# A nanobody against an archaeal cofactor biosynthesis protein

The target was the dinitrogenase iron-molybdenum cofactor biosynthesis domain-containing protein from Archaeoglobus fulgidus.

Target sequence: MRVAMPILDQKDGLRVAPHFGKARRFYILDLESGKSSVVEIPEAEKGRGRMIAEILREKGVSVVVCRNIGEGALERLKEAGIEVRKTDKSNPDDAVEDLRV

Starting nanobody, numbered sequentially: QVQLQESGGGLVQAGDSLRLSCTTSGSKYPFLAMGWFRQAPGEEREFGASISLSGTTKYADSVKGRFTISRDNAKNTVYLQMNSLKAEDTAVYYCAASDRSRLRRLSEVDYWGQGTQVTVSS

Here is the predicted structure of the unmutated complex.
């Protein structure tokens, strides 16, 4: 199972970004292997939610964990077969812990 | 069943370096946190260092700047590079793993290794 989270760089590591659609980077974690990567999201004037959903689908992502997400982006992820789970956590490790529980 | 196997302990002189390794097996997923605790004779087991799945590190004040923790998730292995060793670093070092994101208190450890002795002579 591959999980994606929108992220910001912080002085002490990665943080879950407040808003899905504004994130420029996504952290992707394979829960079974523990391998991870960071994917950059290209600039787009329109259809950013659709572009993100397609990139994540191509990377084999099945779940997005995010703090806030707009209805349009949520619909794009659902159409791509990607489940969305909300979190109130800003620490990525805490967000992953919630998935494993 | 989960097993943690430490290696790399031994006898060294003050000022030397030593690298500990701990390999885990029997877990379906990589642990959210891995780390090292240590126990000197007559003392309680105490936190040394931890590293999360995303790579966030924490250190006890007594080892900060001298010890470096790292992990290789693909190999299920955590490492502790110990530099500038002191006599007070003499202890049994225990690998620790947790299914939770935090690993600093004894109560947060889900699995322990058998321990490896580190002895620093002055």
């Amino acid at each position: 199972m591959r999980v994606a989270m929108p992220i910001l760089d912080q002085k002490d590591g990665l943080r879950v970004a407040p808003h899905f659609g504004k994130a420029r980077r996504f952290y992707i974690l394979d829960l079974e292997s523990g391998k991870s990567s960071v994917v950059e999201i290209p600039e787009a004037e329109k259809g950013r939610g659709r572009m993100i959903a397609e990139i994540l689908r191509e990377k084999g992502v099945s779940v997005v964990v995010c703090r806030n997400i707009g209805e349009g982006a949520l619909e794009r992820l659902k159409e791509a077969g990607i489940e969305v789970r909300k979190t109130d956590k800003s620490n990525p490790d805490d967000a992953v812990e919630d998935l494993r529980v | 069943q989960v097993q943690l196997q430490e290696s790399g302990g031994g006898l060294v002189q003050a000022g030397d370096s030593l690298r500990l390794s701990c390999t885990t097996s029997g877990s379906k997923y990589p642990f959210l946190a891995m780390g090292w605790f240590r126990q000197a004779p007559g003392e309680e087991r105490e936190f040394g260092a931890s590293i999360s799945l995303s790579g966030t590190t924490k250190y006890a004040d007594s080892v900060k700047g001298r010890f470096t923790i790292s992990r290789d998730n693909a190999k299920n292995t955590v490492y502790l590079q110990m530099n500038s060793l002191k006599a007070e670093d003499t202890a049994v070092y225990y690998c620790a793993a947790s299914d939770r994101s935090r690993l600093r208190r004894l109560s947060e450890v889900d699995y322990w290794g058998q321990g490896t002795q580190v002895t620093v002579s002055s």

Every structure and binding effect here was computed, and none was measured in a laboratory.

## CDR1 and the target's L31–G34 stretch

The binder was first changed by Y29→I, and what followed for predicted binding was impairment. The tyrosine had rested against the target's E32, while the isoleucine mutant could not be placed reliably. Perhaps a short, greasy side chain suited this charged spot poorly. The starting design remained the template.

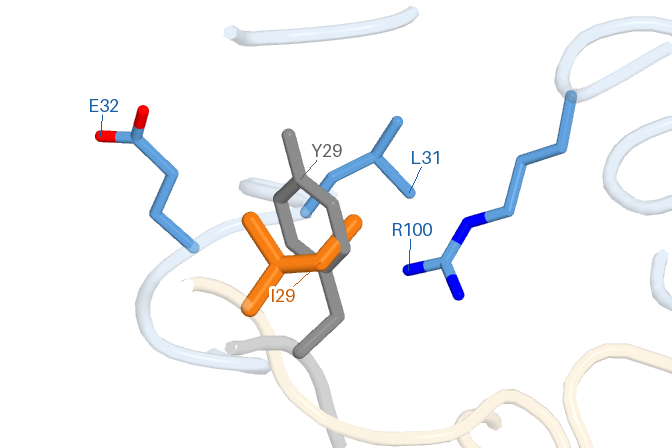
Y29→I near target L31, E32 and R100, with the old side chain gray, the new one orange and target residues blue. Only one of the repeated predictions is pictured each time, with dashes for its possible hydrogen bonds; some don't hold up in repeat predictions, and the text doesn't count them.

The Y29→R mutant would presumably have bound on par with the template. Arginine traded the contact with target E32 for one with target R100, despite their like charges, and the binder's own R100 lost its salt bridge to target E97. New packing may have offset those costs. We kept the tyrosine.

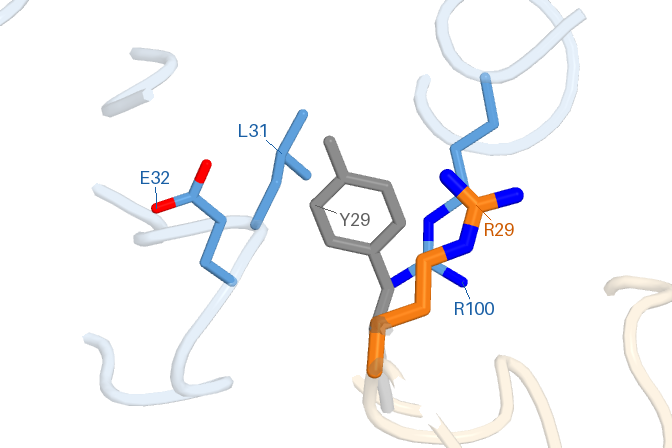
Y29→R beside target L31, E32 and R100.

Next to the template, Y29→R + L32→F was predicted to bind worse. Binder L32 had lain against target E97 and R100, and this mutant had no dependable pose. Since Y29→R alone was neutral, suspicion fell on the bulkier phenylalanine, by itself or together with the arginine.

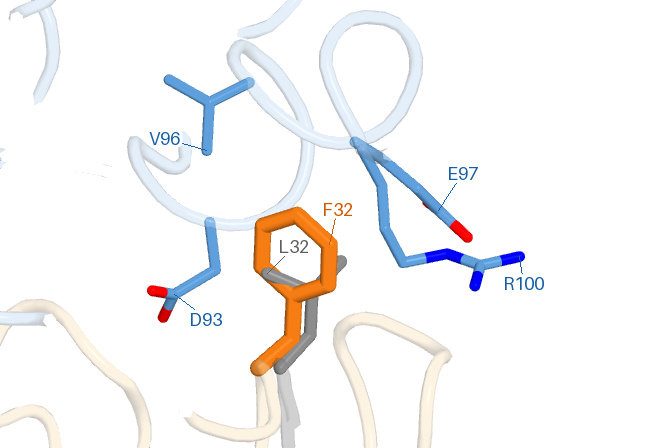
L32→F with target D93, V96, E97 and R100.

With P30→T + T56→R, the modelled complex seemed more tightly bound. Proline had touched target S33 and G34 and hydrogen-bonded through its backbone to target R100. Threonine kept G34 and made a backbone-to-backbone hydrogen bond with target L31. Notice that proline lacks the amide hydrogen other residues can donate.

Over in CDR2, T56 had only grazed target D12 and D93, whereas arginine reached the backbone of target D12 and L14 with hydrogen bonds, despite the like charge of target R15 nearby. Either substitution could have supplied the gain, and both entered the template.

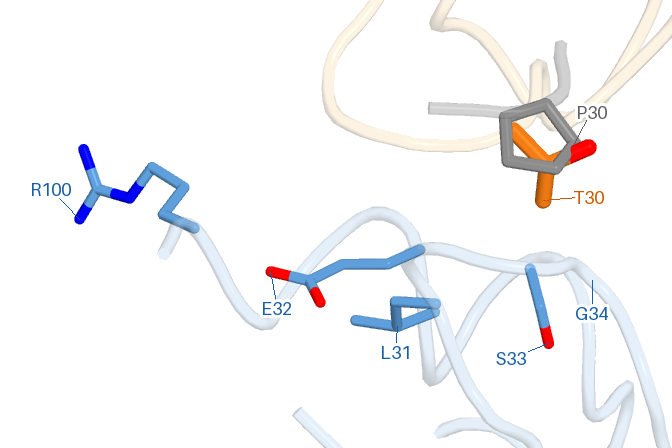
P30→T along target L31, E32, S33 and G34, with R100 nearby.

## The target's acidic helix

Against the target, S54→R + S101→R performed far worse than the template in the prediction. Binder S54 had hydrogen-bonded to target D93, and binder S101 to target D94 and E97. Arginine might sound ideal for an acidic helix, yet no convincing complex emerged. One or both long side chains probably failed to reproduce the serines' close bonds.

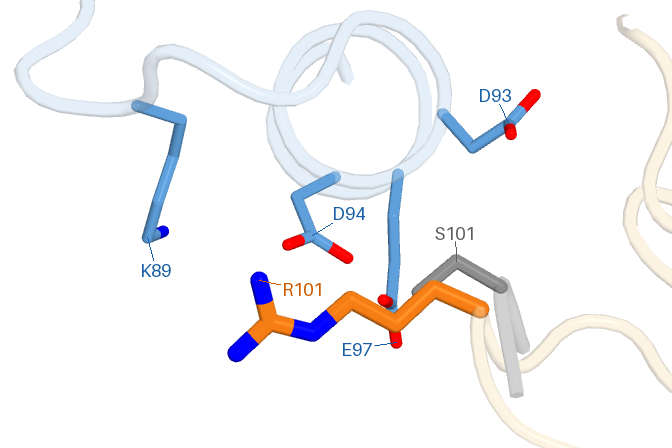
S101→R, overlaid on the earlier pose, with target K89, D93, D94 and E97.

After L32→Q + D99→G, the predicted affinity was much lower, and the binding position became uncertain. In this template, L32 sat against target V96 and E97, while binder D99 merely brushed E97. Glutamine may have weakened a hydrophobic contact, or glycine may have loosened CDR3; we could not separate the two.

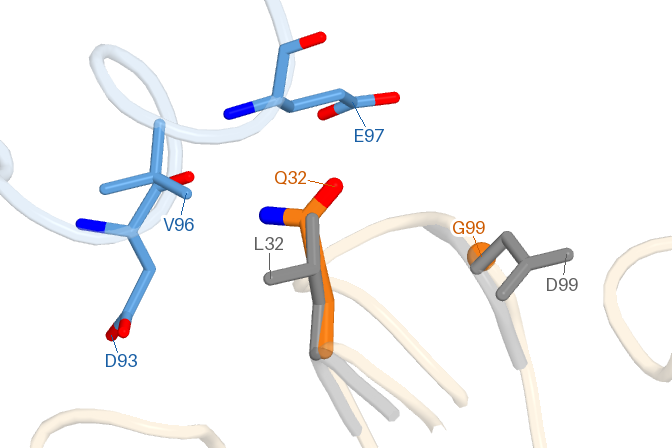
L32→Q + D99→G, overlaid on the earlier pose, near target D93, V96 and E97.

The template was then changed by S101→E alone, and the computed result was severe impairment. Serine had nestled against target D93 and E97 while hydrogen-bonding to D94 and E97. The mutant found no settled pose, plausibly because glutamate brought both bulk and negative charge among three acidic side chains.

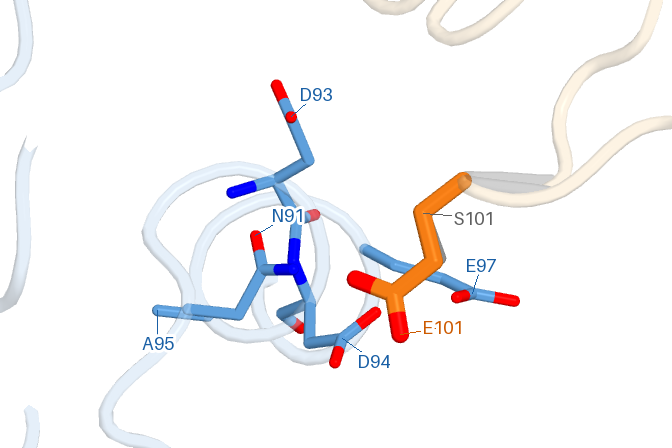
S101→E, overlaid on the earlier pose, facing target D93, D94 and E97.

The S54→Y mutant was expected to bind far more strongly than the template. It gave up serine's side-chain hydrogen bond to target D93 but kept the backbone one. The ring now lay against target M5, Y27 and L29 on the strands, and P92, D93 and V96 on the helix. Covering this largely hydrophobic patch was the likely source of the gain.

The surroundings adjusted too. Binder T30 gained a hydrogen bond to the backbone of target L31, and the backbone of binder L53 gained one to target D93. Binder T30 stopped touching target G34, N73 lost its hydrogen bond to it, and L32 left target V96. This mutant became the template.

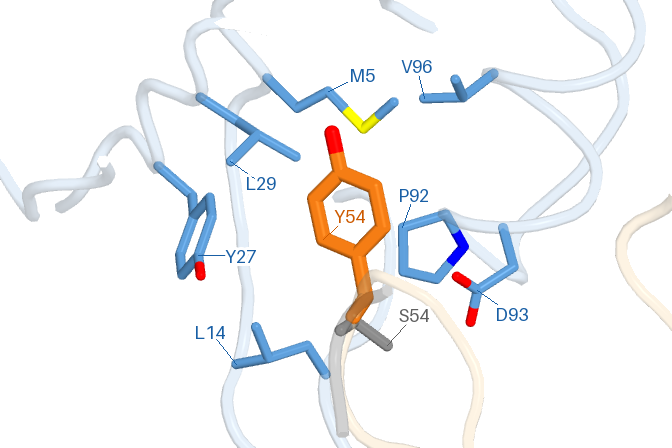
S54→Y among target M5, Y27, L29, P92, D93 and V96.

## The target's loop and helix

Compared with this template, T30→D was predicted to bind far worse. Threonine had held the backbone of target L31 through both its main chain and its side chain, and the aspartate mutant could not be docked with any certainty. Aspartate is a poor hydrogen-bond donor, and its charge was probably unwelcome near target D30 and E32.

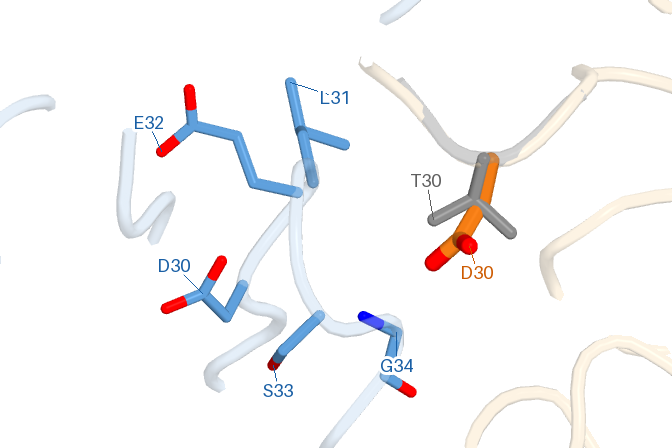
T30→D, overlaid on the earlier pose, beside target D30, L31 and E32.

With S52→D + R102→G, the modelled complex seemed much looser and had no trustworthy arrangement. Binder S52 had hydrogen-bonded to target D93, and binder R102 had formed a salt bridge with target D94. One substitution set acid against acid and the other removed a favorable charge, so either could have been responsible.

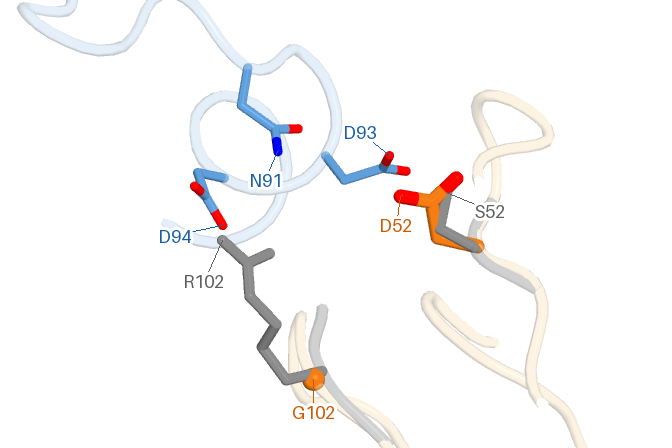
S52→D + R102→G, overlaid on the earlier pose, with target N91, D93 and D94.

The Y29→F + L32→F mutant performed far below the template in predicted binding. Binder Y29 had been touching target L31 and E32, and binder L32 target E97 and R100; the mutant's placement was unresolved. Phenylalanine at 32 had now appeared in two setbacks, although the missing tyrosine hydroxyl could also have mattered.

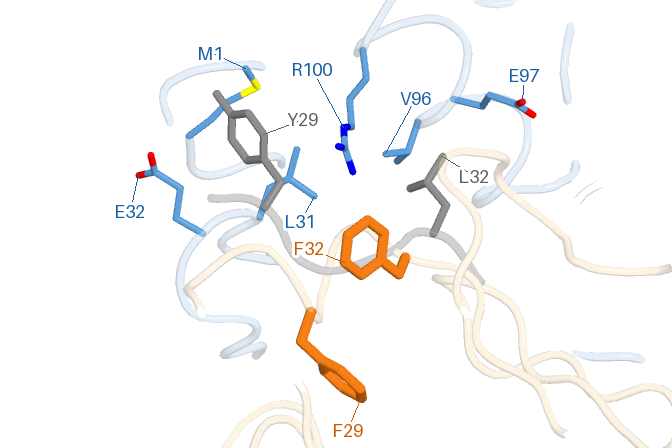
Y29→F + L32→F, overlaid on the earlier pose, near target L31, E32, E97 and R100.

After Y54→T, the computed affinity was lower. Threonine restored a side-chain hydrogen bond to target D93 and still touched Y27 and P92, but no longer reached M5, L29 or V96. Elsewhere, binder T30 swapped its side-chain bond with target L31 for contact with G34, and binder R56 met target N91. Filling the hydrophobic patch apparently counted for more than the recovered bond, and tyrosine stayed.

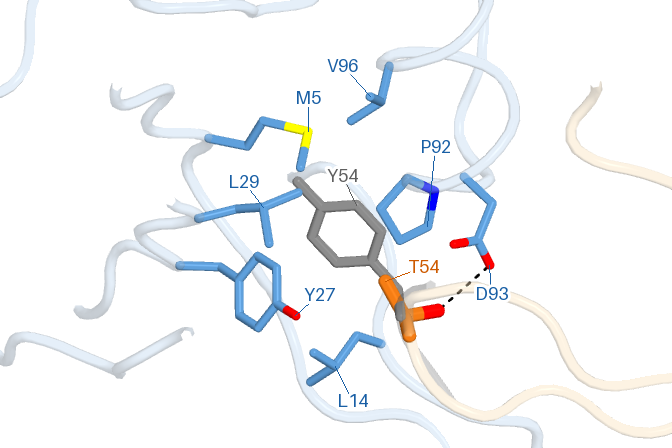
Y54→T among target M5, Y27, L29, P92, D93 and V96.

## CDR1 beside the target's L31 and E32

The binder was changed by T30→Y, and predicted binding suffered heavily. Threonine's hydrogen bonds to the backbone of target L31 gave way to an ill-defined complex. A rigid ring was perhaps too broad for such a close approach between the chains.

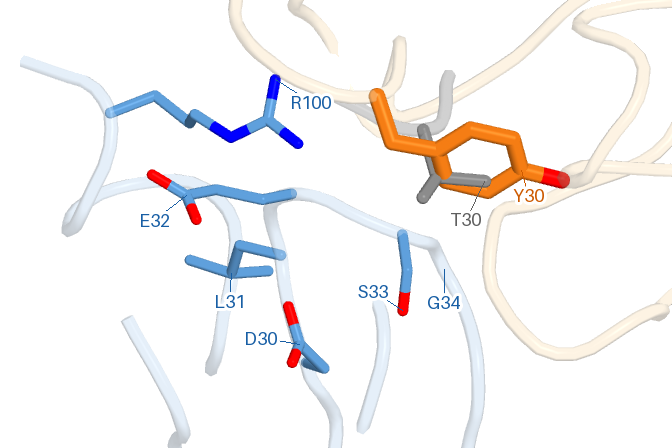
T30→Y beside target L31, E32, S33 and G34.

The Y29→S mutant would presumably have bound far more weakly than the template. No credible pose replaced the one in which tyrosine leaned on target L31 and E32. Taken with the isoleucine and arginine results, this suggested that the position needed reach, possibly with a polar tip.

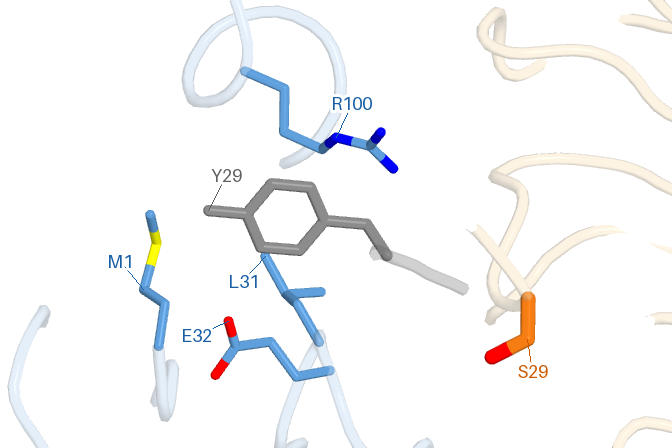
Y29→S, overlaid on the earlier pose, near target L31, E32 and R100.

Next to the template, T30→F + R102→N was modelled as binding far worse, with its position on the target left in doubt. Phenylalanine replaced the threonine bonded to target L31, echoing the tyrosine mutant, while asparagine could not preserve the salt bridge to target D94. Both may have contributed.

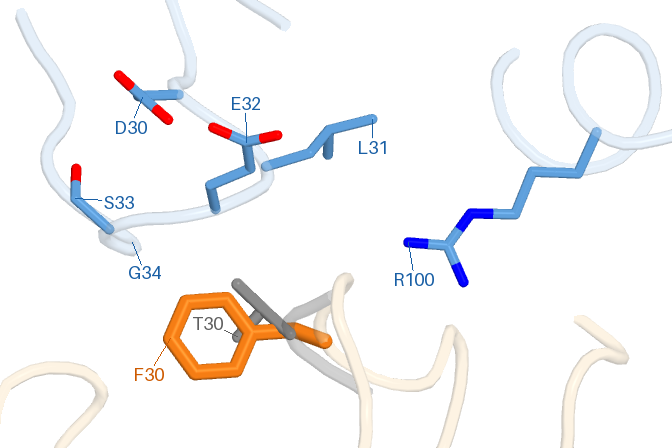
T30→F beside target L31, E32, S33 and G34.

With K28→R + T30→Q, the predicted complex seemed more tightly bound. Arginine retained lysine's salt bridge to target E32 and also packed against that residue. Glutamine kept the backbone pairing with target L31, touched L31 and G34, and directed its side-chain hydrogen bond to the backbone of E32 instead. A flexible, neutral donor plausibly fitted here, but neither substitution was tested alone. Both were carried forward.

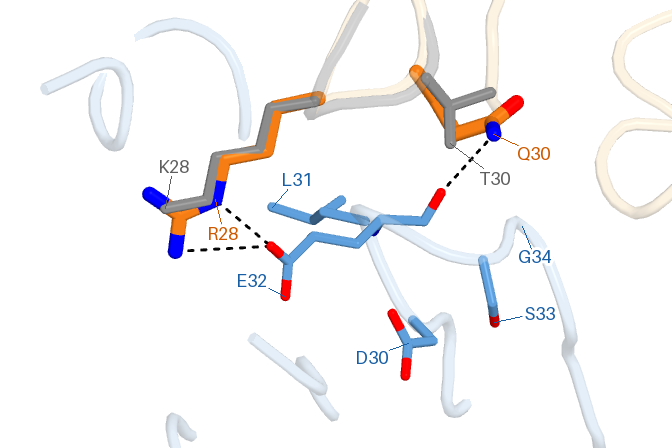
K28→R + T30→Q along target L31, E32, S33 and G34.

## The whole interface

That mutant was the best design overall. It carried K28→R, P30→Q, S54→Y and T56→R, had a confidently modelled interface, and was predicted to bind far better than the starting nanobody.

Final sequence: QVQLQESGGGLVQAGDSLRLSCTTSGSRYQFLAMGWFRQAPGEEREFGASISLYGRTKYADSVKGRFTISRDNAKNTVYLQMNSLKAEDTAVYYCAASDRSRLRRLSEVDYWGQGTQVTVSS

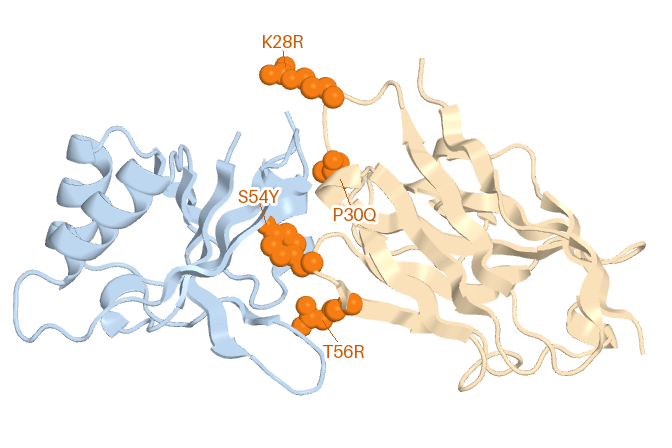
The final complex, with the target pale blue, the binder pale orange and the side chains that differ from the start as orange spheres.

So what did this target want? Most clearly, the predictions favored a large aromatic side chain at binder position 54, covering the patch around target M5, Y27, L29 and V96. Along the acidic helix, they favored retaining small hydrogen-bond donors at binder 52 and 101, a positive charge at 102 and leucine at 32, although only 101 was varied alone. Arginine at binder 56, reaching the target backbone at D12 and L14, belonged to a favored pair.

In CDR1, the predictions favored a positive residue at 28 facing target E32, a long side chain such as tyrosine at 29, and a neutral polar residue at 30 pairing with the backbone of target L31. They argued against acidic residues at binder 30 and 101, rings at 30 and short side chains at 29. Less certainly, they also argued against an acid at 52 and phenylalanine at 32.